# Reshaping a minibinder for an FHA domain-containing protein

How can a small helical protein grip a surface where greasy side chains lie among charged ones and exposed backbone? It must cover the nonpolar groups without leaving polar groups buried and unpaired. The surface here belongs to an FHA domain-containing protein from unclassified Lentisphaerota.

Target sequence: MLSELVDPKGRIPYDGLKAMLGQISLSEFTEQARHPFLVGKELYDGELRKKAGASSSTSTIRFTNTETDNHLENKQTRQAMDISENDEEASPSITHAIYMLRKRRFAPEDEENVFKIGRSQDNDIIIADYVISKHHAEIILFRNMYFILDSNSTNGTKVNGRPVTSQMKIQLQVNSVISFGRYAFVFAPPLQLFRAIRREIIET

Starting 80-residue binder: SMSIEERVRRLVRLYRRYMRRRGEEVDEEDVSLLAALLRAYLSRASSGDLSAAFAKLTNEQMALFQRFLETEEAEAVLEQ

Computed backbone of the complex, before any changes:
Amino acid sequence: MLSELVDPKGRIPYDGLKAMLGQISLSEFTEQARHPFLVGKELYDGELRKKAGASSSTSTIRFTNTETDNHLENKQTRQAMDISENDEEASPSITHAIYMLRKRRFAPEDEENVFKIGRSQDNDIIIADYVISKHHAEIILFRNMYFILDSNSTNGTKVNGRPVTSQMKIQLQVNSVISFGRYAFVFAPPLQLFRAIRREIIET
Amino acid sequence: SMSIEERVRRLVRLYRRYMRRRGEEVDEEDVSLLAALLRAYLSRASSGDLSAAFAKLTNEQMALFQRFLETEEAEAVLEQ
Repeated sequence: MLSELVDPKGRIPYDGLKAMLGQISLSEFTEQARHPFLVGKELYDGELRKKAGASSSTSTIRFTNTETDNHLENKQTRQAMDISENDEEASPSITHAIYMLRKRRFAPEDEENVFKIGRSQDNDIIIADYVISKHHAEIILFRNMYFILDSNSTNGTKVNGRPVTSQMKIQLQVNSVISFGRYAFVFAPPLQLFRAIRREIIET
Repeated sequence: SMSIEERVRRLVRLYRRYMRRRGEEVDEEDVSLLAALLRAYLSRASSGDLSAAFAKLTNEQMALFQRFLETEEAEAVLEQ
């Protein structure tokens, strides 16, 4: 069923995933989710930060602003393009996205351990935003370990704030924060994602 | 119960046999890279040390080494 939720860009709608995880066990989920997820940092931090009731009362931009008509607003922000410190806003549709690491249809068989990330359609994870290079980064599976490298992207790749080059392979850990330009994601294994979503379900 | 160096040596011998069974020549630079990788992996090296070992590998070399390490013979040595 998880494969039915994921779109051609590797994106999973949060509401659909939440509904599914309200109905299945961890074992059933991990049988379907073989690899970690890239969880938009605003979505992820919202889950953690919203334990306290005060924050939720001031935040009207929760998941209601993720995929719908916020693209226009975000494009205007992006066109202003002086990305600095805390004044920058990234597109809510991307900062609240969940991407599933998996191979796209018709991927070469000898690349089954590589997950390509970029704006163009020949990637496994497609982030359709001009900040993202056509071929931006790759995540490489080796045994039970994941490594990331930058594919000579224009705006760069970072892990936990540290730049990654095309000549580096940086091991990803649970909760590693991966940035493609200004877009940040949390590297979340299936267990961690399941627990985070189930806790939100129970508390609501 | 084997030491890390003994496991590395045994895995390198298994790798050479694996490549010969495939009818492929053994590239000695690949052997050197595999041995370095295995030392880092088996010594429970830090994430930074593992990253450094992997930095010298192409995707093709990583895929080849992963296929070798998935053999029953290699797994048995890895899990000592």

All structures and changes in binding are computed, and none has been confirmed by measurement. Each design modifies the template, the best binder so far. Residues numbered up to 80 below are the binder's, and those above 100 are the target's.

## Tyr41 to His, Leu57 to Glu, Phe65 to Trp

Would these substitutions leave binding unaffected?

Result: No, predicted binding drops sharply, and the starting binder remains the template. Tyr41, in helix 2, hydrogen-bonds to Arg143 and rests against it and Met145, a reach the shorter histidine may lack. No reliable pose emerges, so the new contacts are unknown.

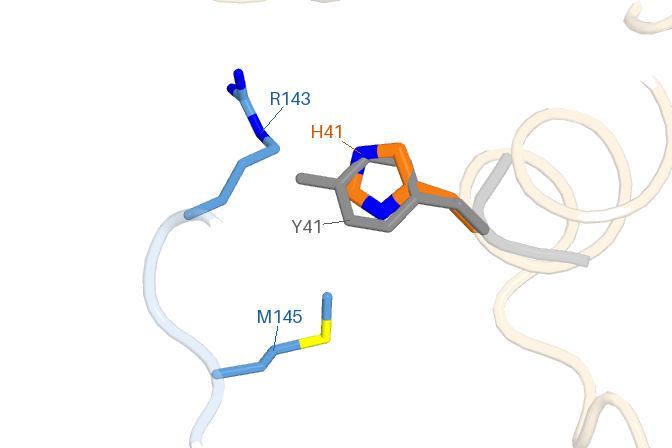
Tyr41 to His, overlaid on the template's pose near Arg143 and Met145, with the old side chain gray, the new orange and target residues blue. The close-ups each come from a single predicted structure, whose polar contacts are dashed; the description keeps to bonds found in a majority of the models.

## Phe54 to Leu, Phe65 to Leu, Leu78 to Arg

Do these changes disrupt association?

Result: No, predicted association is about the same, and the template stays. In helix 3, Leu54 keeps phenylalanine's nonpolar partners, Phe142, Met145 and Phe147, but loses Lys169, which Ala55 and Asn59 now engage. Leu65 settles against Phe142 as Leu37 leaves it, and Arg78 finds no lasting partner. Gains and losses may cancel.

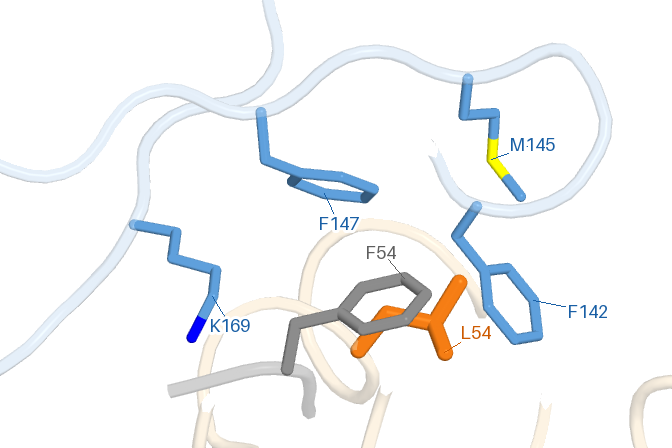
Phe54 to Leu beside Phe142, Met145, Phe147 and Lys169.

## Leu37 to Gly, Tyr41 to Ile, Gln66 to Glu

Is binding impaired here?

Result: Yes, it is predicted to be impaired, with no dependable pose. Leu37 and Gln66 both lie against Phe142, and Gln66 hydrogen-bonds to the Arg143 backbone. Glycine removes a packing side chain, while glutamate and isoleucine cannot donate side-chain hydrogen bonds.

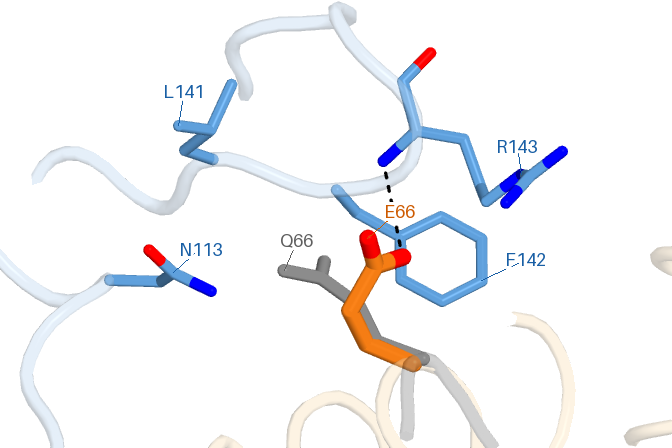
Gln66 to Glu near Phe142 and Arg143.

## Phe54 to Arg, Leu57 to Phe, Gln66 to Tyr

What is the effect on binding?

Result: Negative, by prediction. The pose is uncertain, but arginine would bring charge into the nonpolar patch that Phe54 covers, close to the positive Lys169.

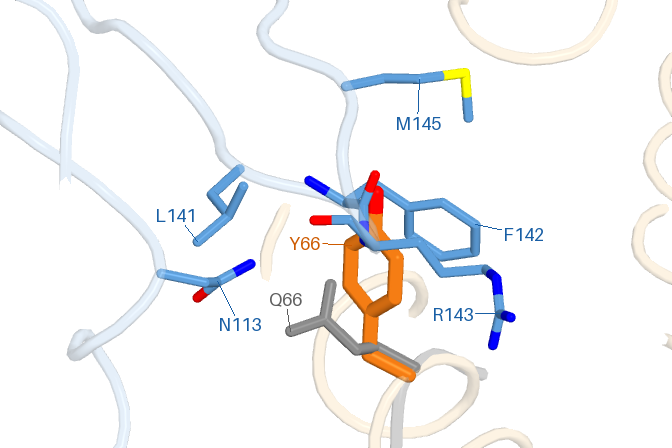
Gln66 to Tyr, overlaid on the template's pose near Phe142 and Arg143.

## Phe54 to Ile, Leu69 to Lys, Glu75 to Arg

Does this set raise, lower or preserve binding?

Result: It greatly lowers predicted binding and leaves the pose unresolved. Glu75, in helix 5, forms a salt bridge with Arg143, which arginine would probably repel. Lysine also puts charge where Leu69 covers Phe142.

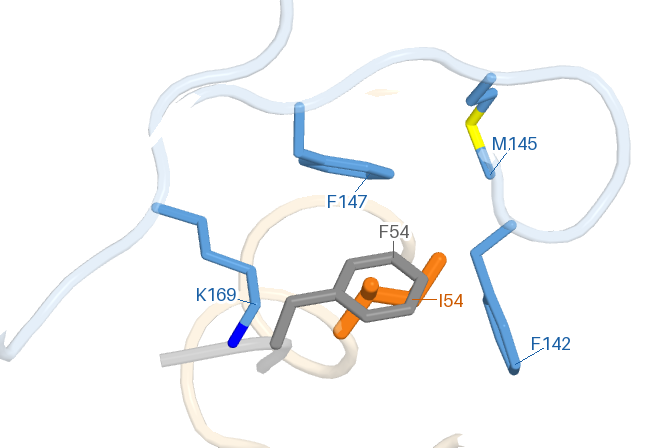
Phe54 to Ile beside Phe142, Met145 and Phe147.

## Ser47 to Leu, Ser51 to Glu, Leu78 to Asp

Is it true that binding would be unaffected?

Result: No, it is expected to drop, and no credible pose appears. In helix 3, Ser47 hydrogen-bonds to Gln171, and Ser51 to the backbone of Lys169 and Gln171. Leucine and glutamate both lack serine's donor group, which may matter here.

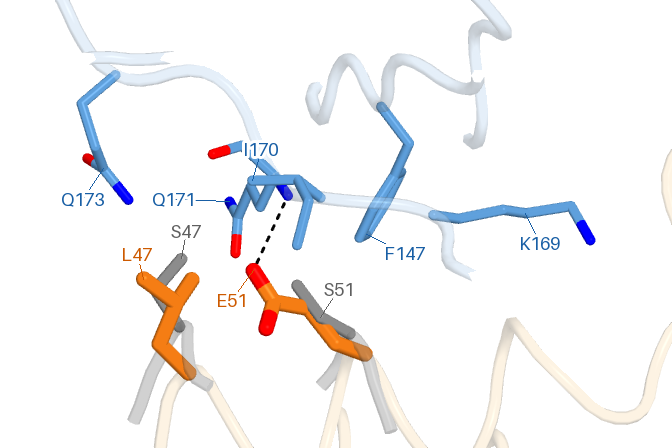
Ser51 to Glu and Ser47 to Leu near Lys169, Ile170 and Gln171.

## Leu57 to Asn, Ala63 to Asn, Phe65 to Val

Does this combination disrupt association?

Result: Yes, severely in the prediction, which yields no reliable pose. The old contacts explain little: Leu57, in a loop, bonds to Lys169 through its own backbone, while Ala63 and Phe65 only graze Asn113 and Phe142, respectively.

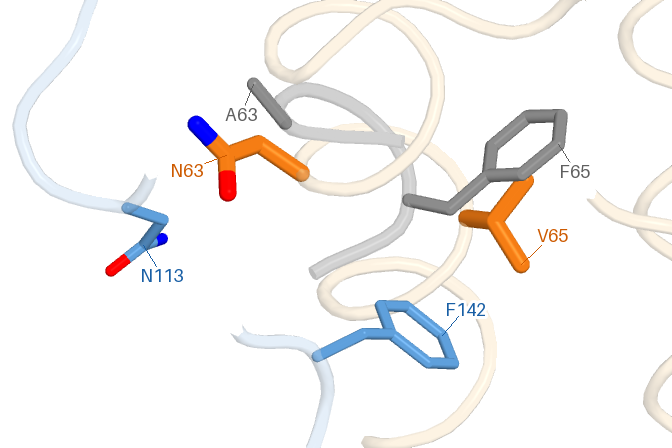
Ala63 to Asn and Phe65 to Val near Asn113 and Phe142.

## Asn59 to Lys, Phe65 to Gln, Leu69 to His

Is binding impaired by these helix 4 substitutions?

Result: Yes, predicted binding is much weaker, and the pose is unclear. Asn59 hydrogen-bonds to Glu138. Lysine might pair with that acid but would also approach Lys169, and the other substitutions make the surface facing Phe142 more polar.

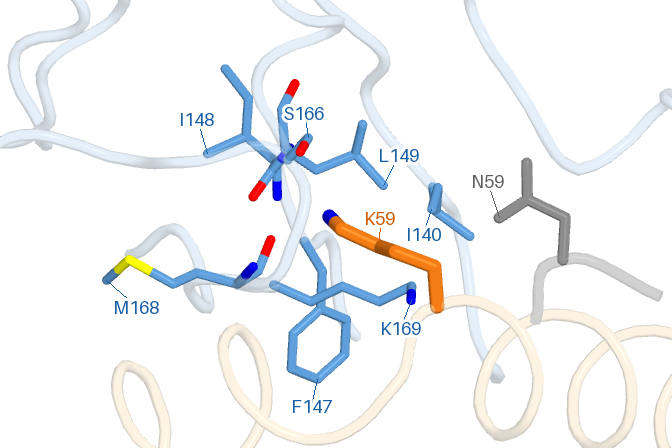
Asn59 to Lys, overlaid on the template's pose near Ile140, Leu149 and Lys169.

## Tyr41 to Trp, Phe54 to Ile, Leu69 to Tyr

What is the effect on binding?

Result: Negative in the model, with no trustworthy pose. Larger rings at 41 and 69 may crowd Met145 and Phe142. Isoleucine, branched near the backbone, may suit helix 3 less well than phenylalanine or leucine.

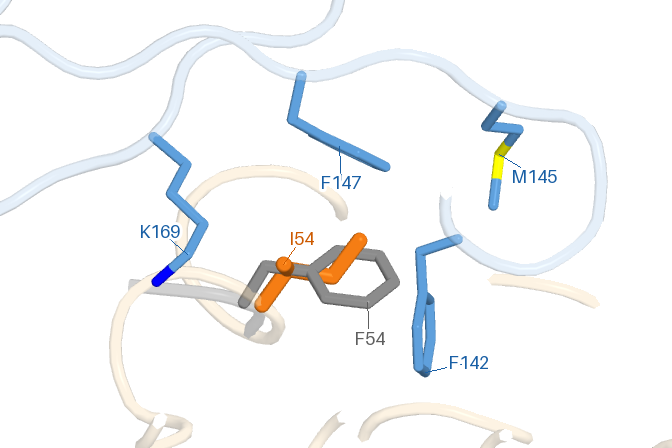
Phe54 to Ile among Phe142, Met145, Phe147 and Lys169.

## Ser47 to Thr, Leu50 to Met, Leu69 to Glu

Is binding raised, lowered or preserved?

Result: Predicted binding is lowered greatly, and the pose is undetermined. Threonine keeps serine's hydroxyl, and Leu50 only brushes the target. The likelier suspect is glutamate, which replaces greasy contact with Phe142 by a charge.

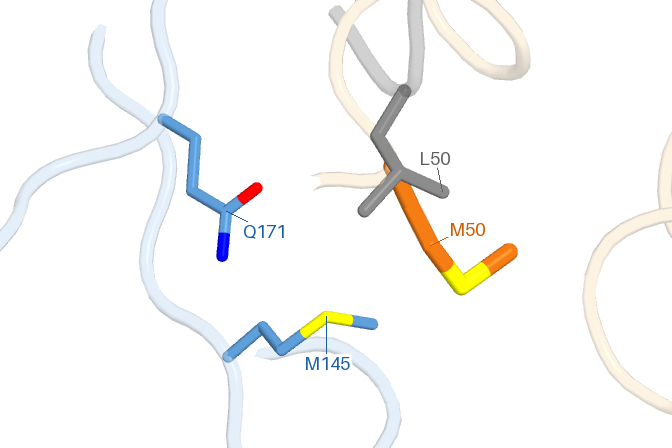
Leu50 to Met near Met145 and Gln171.

## Gln66 to Met, Glu75 to Lys, Leu78 to Trp

Would binding be unaffected by this trio?

Result: No, computed binding falls steeply, without a dependable pose. Arg143 stands to lose two partners, since methionine cannot replace glutamine's hydrogen bond and lysine reverses the salt-bridging charge.

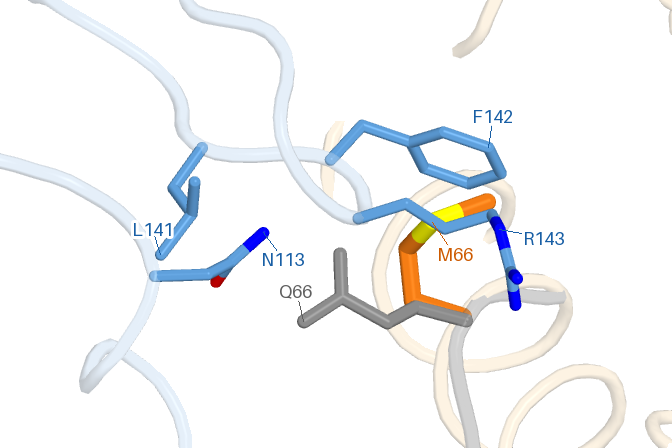
Gln66 to Met, overlaid on the template's pose near Phe142 and Arg143.

## Gln66 to Glu, Leu69 to Asn, Glu75 to Asp

Is association disrupted?

Result: Yes, the model shows it heavily disrupted, with no settled pose. Aspartate preserves the charge facing Arg143, so suspicion falls more on the lost donor at 66 and the lost nonpolar cover for Phe142 at 69.

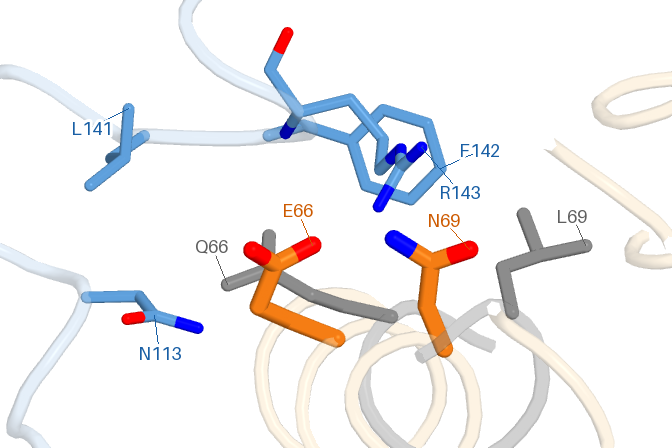
Gln66 to Glu and Leu69 to Asn near Phe142 and Arg143.

## Phe65 to Tyr, Gln66 to His, Leu78 to Arg

Do these substitutions impair binding?

Result: Yes, greatly, by prediction. No reliable pose appears, and the old contacts offer no clear cause. Histidine can still donate a hydrogen bond, Phe65 only skims Phe142, and Arg78 is tolerated in an earlier design.

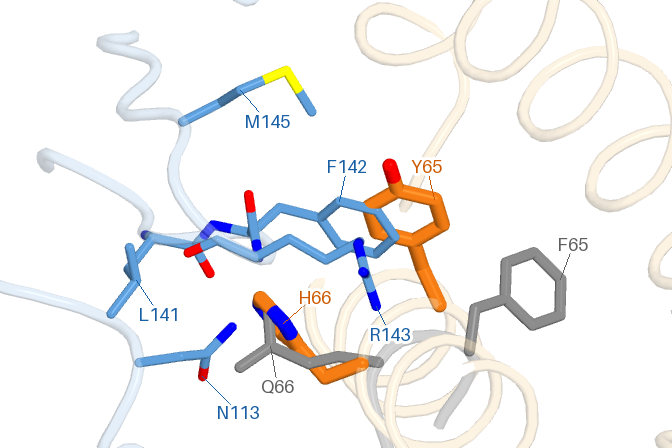
Gln66 to His and Phe65 to Tyr, overlaid on the template's pose near Phe142 and Arg143.

## Tyr41 to Phe, Leu50 to Glu, Asn59 to His

How is binding affected?

Result: Negatively, in the prediction, and the pose is doubtful. Phenylalanine lacks tyrosine's hydroxyl, histidine may disturb the bond to Glu138, and glutamate brings charge near Met145 and Phe147.

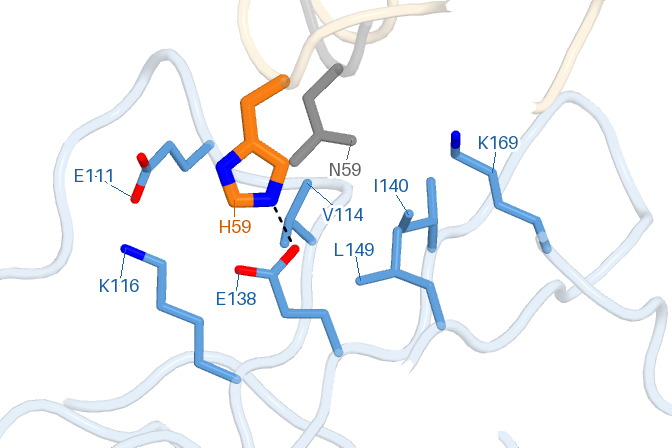
Asn59 to His near Glu138, Ile140 and Lys169.

## Ser51 to Asn, Ala55 to Ser, Gln66 to His

Does this set raise, lower or preserve binding?

Result: It raises predicted binding greatly, and this design becomes the template. Asn51 keeps the hydrogen bond to the Gln171 backbone, gives up the one to Lys169 and lies against Ile170. Where Ala55 hardly reaches the target, Ser55 meets Met168 and bonds to the Lys169 backbone. Small polar groups seem well suited to this exposed loop backbone.

His66 keeps glutamine's contacts and adds Asn113 and Leu141. Leu78 settles against Arg143, while Tyr41 stops packing there and Ser47 loses its bond to Gln171. No substitution earns sole credit, and His66 also occurs in a much poorer design.

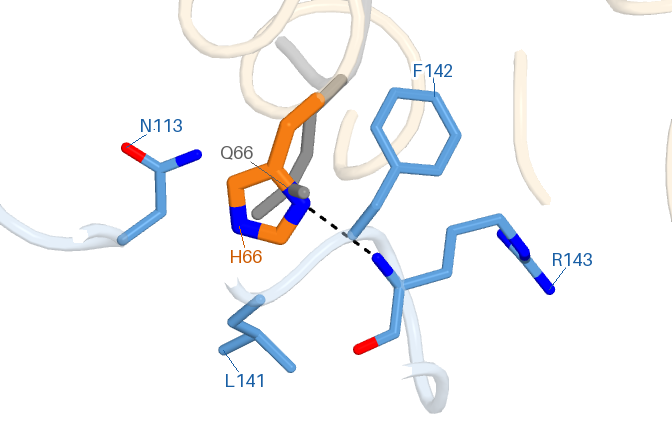
Gln66 to His beside Asn113, Leu141, Phe142 and Arg143.

## Leu37 to Val, Glu70 to Gln, Glu75 to Asp

Is it true that these would leave binding unaffected?

Result: No, predicted binding rises, and all three are carried into the template. Asp75 keeps the salt bridge, and His66 now also rests on Arg143. Yet Val37 draws back from Phe142, Phe54 loses Lys169, and position 70 has no lasting partner before or after. The contacts do not clearly explain the gain.

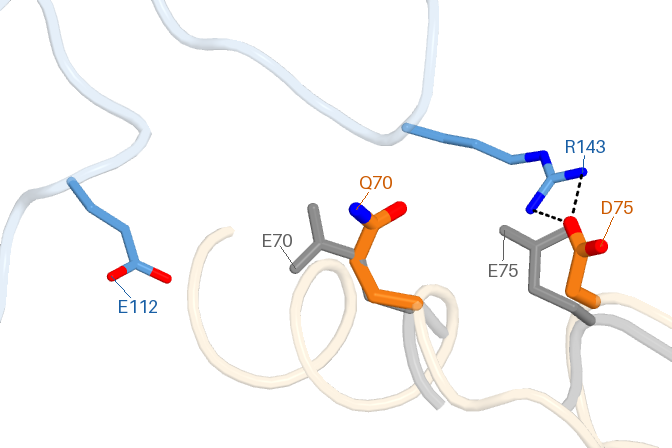
Glu75 to Asp and Glu70 to Gln near Glu112 and Arg143.

## Ser55 to Asp, Asn59 to Tyr, Met62 to Trp

Do these changes disrupt association?

Result: Yes, predicted association is far weaker, no reliable pose emerges, and the template stays. Met62 fits against Ile140, Phe142 and Lys169, where rigid tryptophan may be too bulky. Aspartate and tyrosine could also break the bonds to the Lys169 backbone and Glu138.

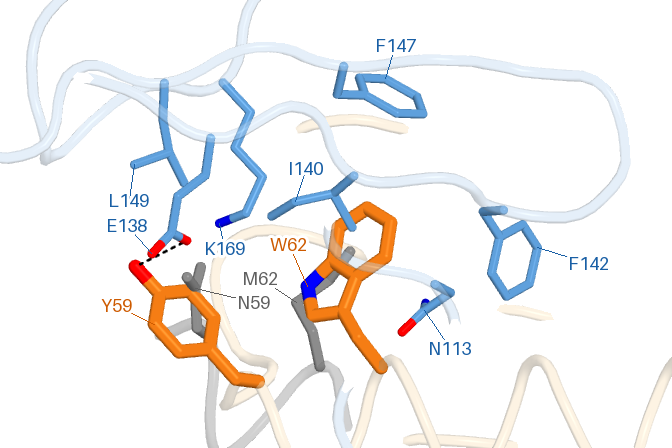
Met62 to Trp and Asn59 to Tyr near Glu138, Ile140, Phe142 and Lys169.

## What this target wants

The best design carries Val37, Asn51, Ser55, His66, Gln70 and Asp75. It is predicted to bind far better than the starting binder, with a confidently modelled interface.

Final sequence: SMSIEERVRRLVRLYRRYMRRRGEEVDEEDVSLLAAVLRAYLSRASSGDLNAAFSKLTNEQMALFHRFLQTEEADAVLEQ

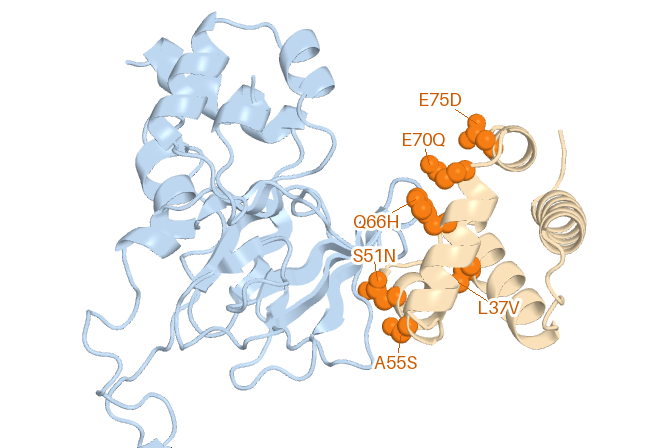
The final complex, with the target pale blue, the binder pale orange and substituted side chains as orange spheres.

The predictions favor nonpolar cover for the target's strands: Phe54 (or perhaps leucine), Met62, Phe65 and Leu69 around Phe142, and Tyr41 against Met145. Along the loop from Met168 to Gln171, they favor small, neutral hydrogen-bonding residues at 51 and 55, supported by the Leu57 backbone, while Asn59 pairs with Glu138. Arg143 is best served by a donor for its backbone, such as His66, packing from Leu78, and acids at 75 and 79.

Since every design combines substitutions, the warnings are inferences. The predictions disfavor charged or polar groups on the nonpolar patch, positive charge at 75, acids at 51, 55 or 66, and extra bulk at 59 and 62.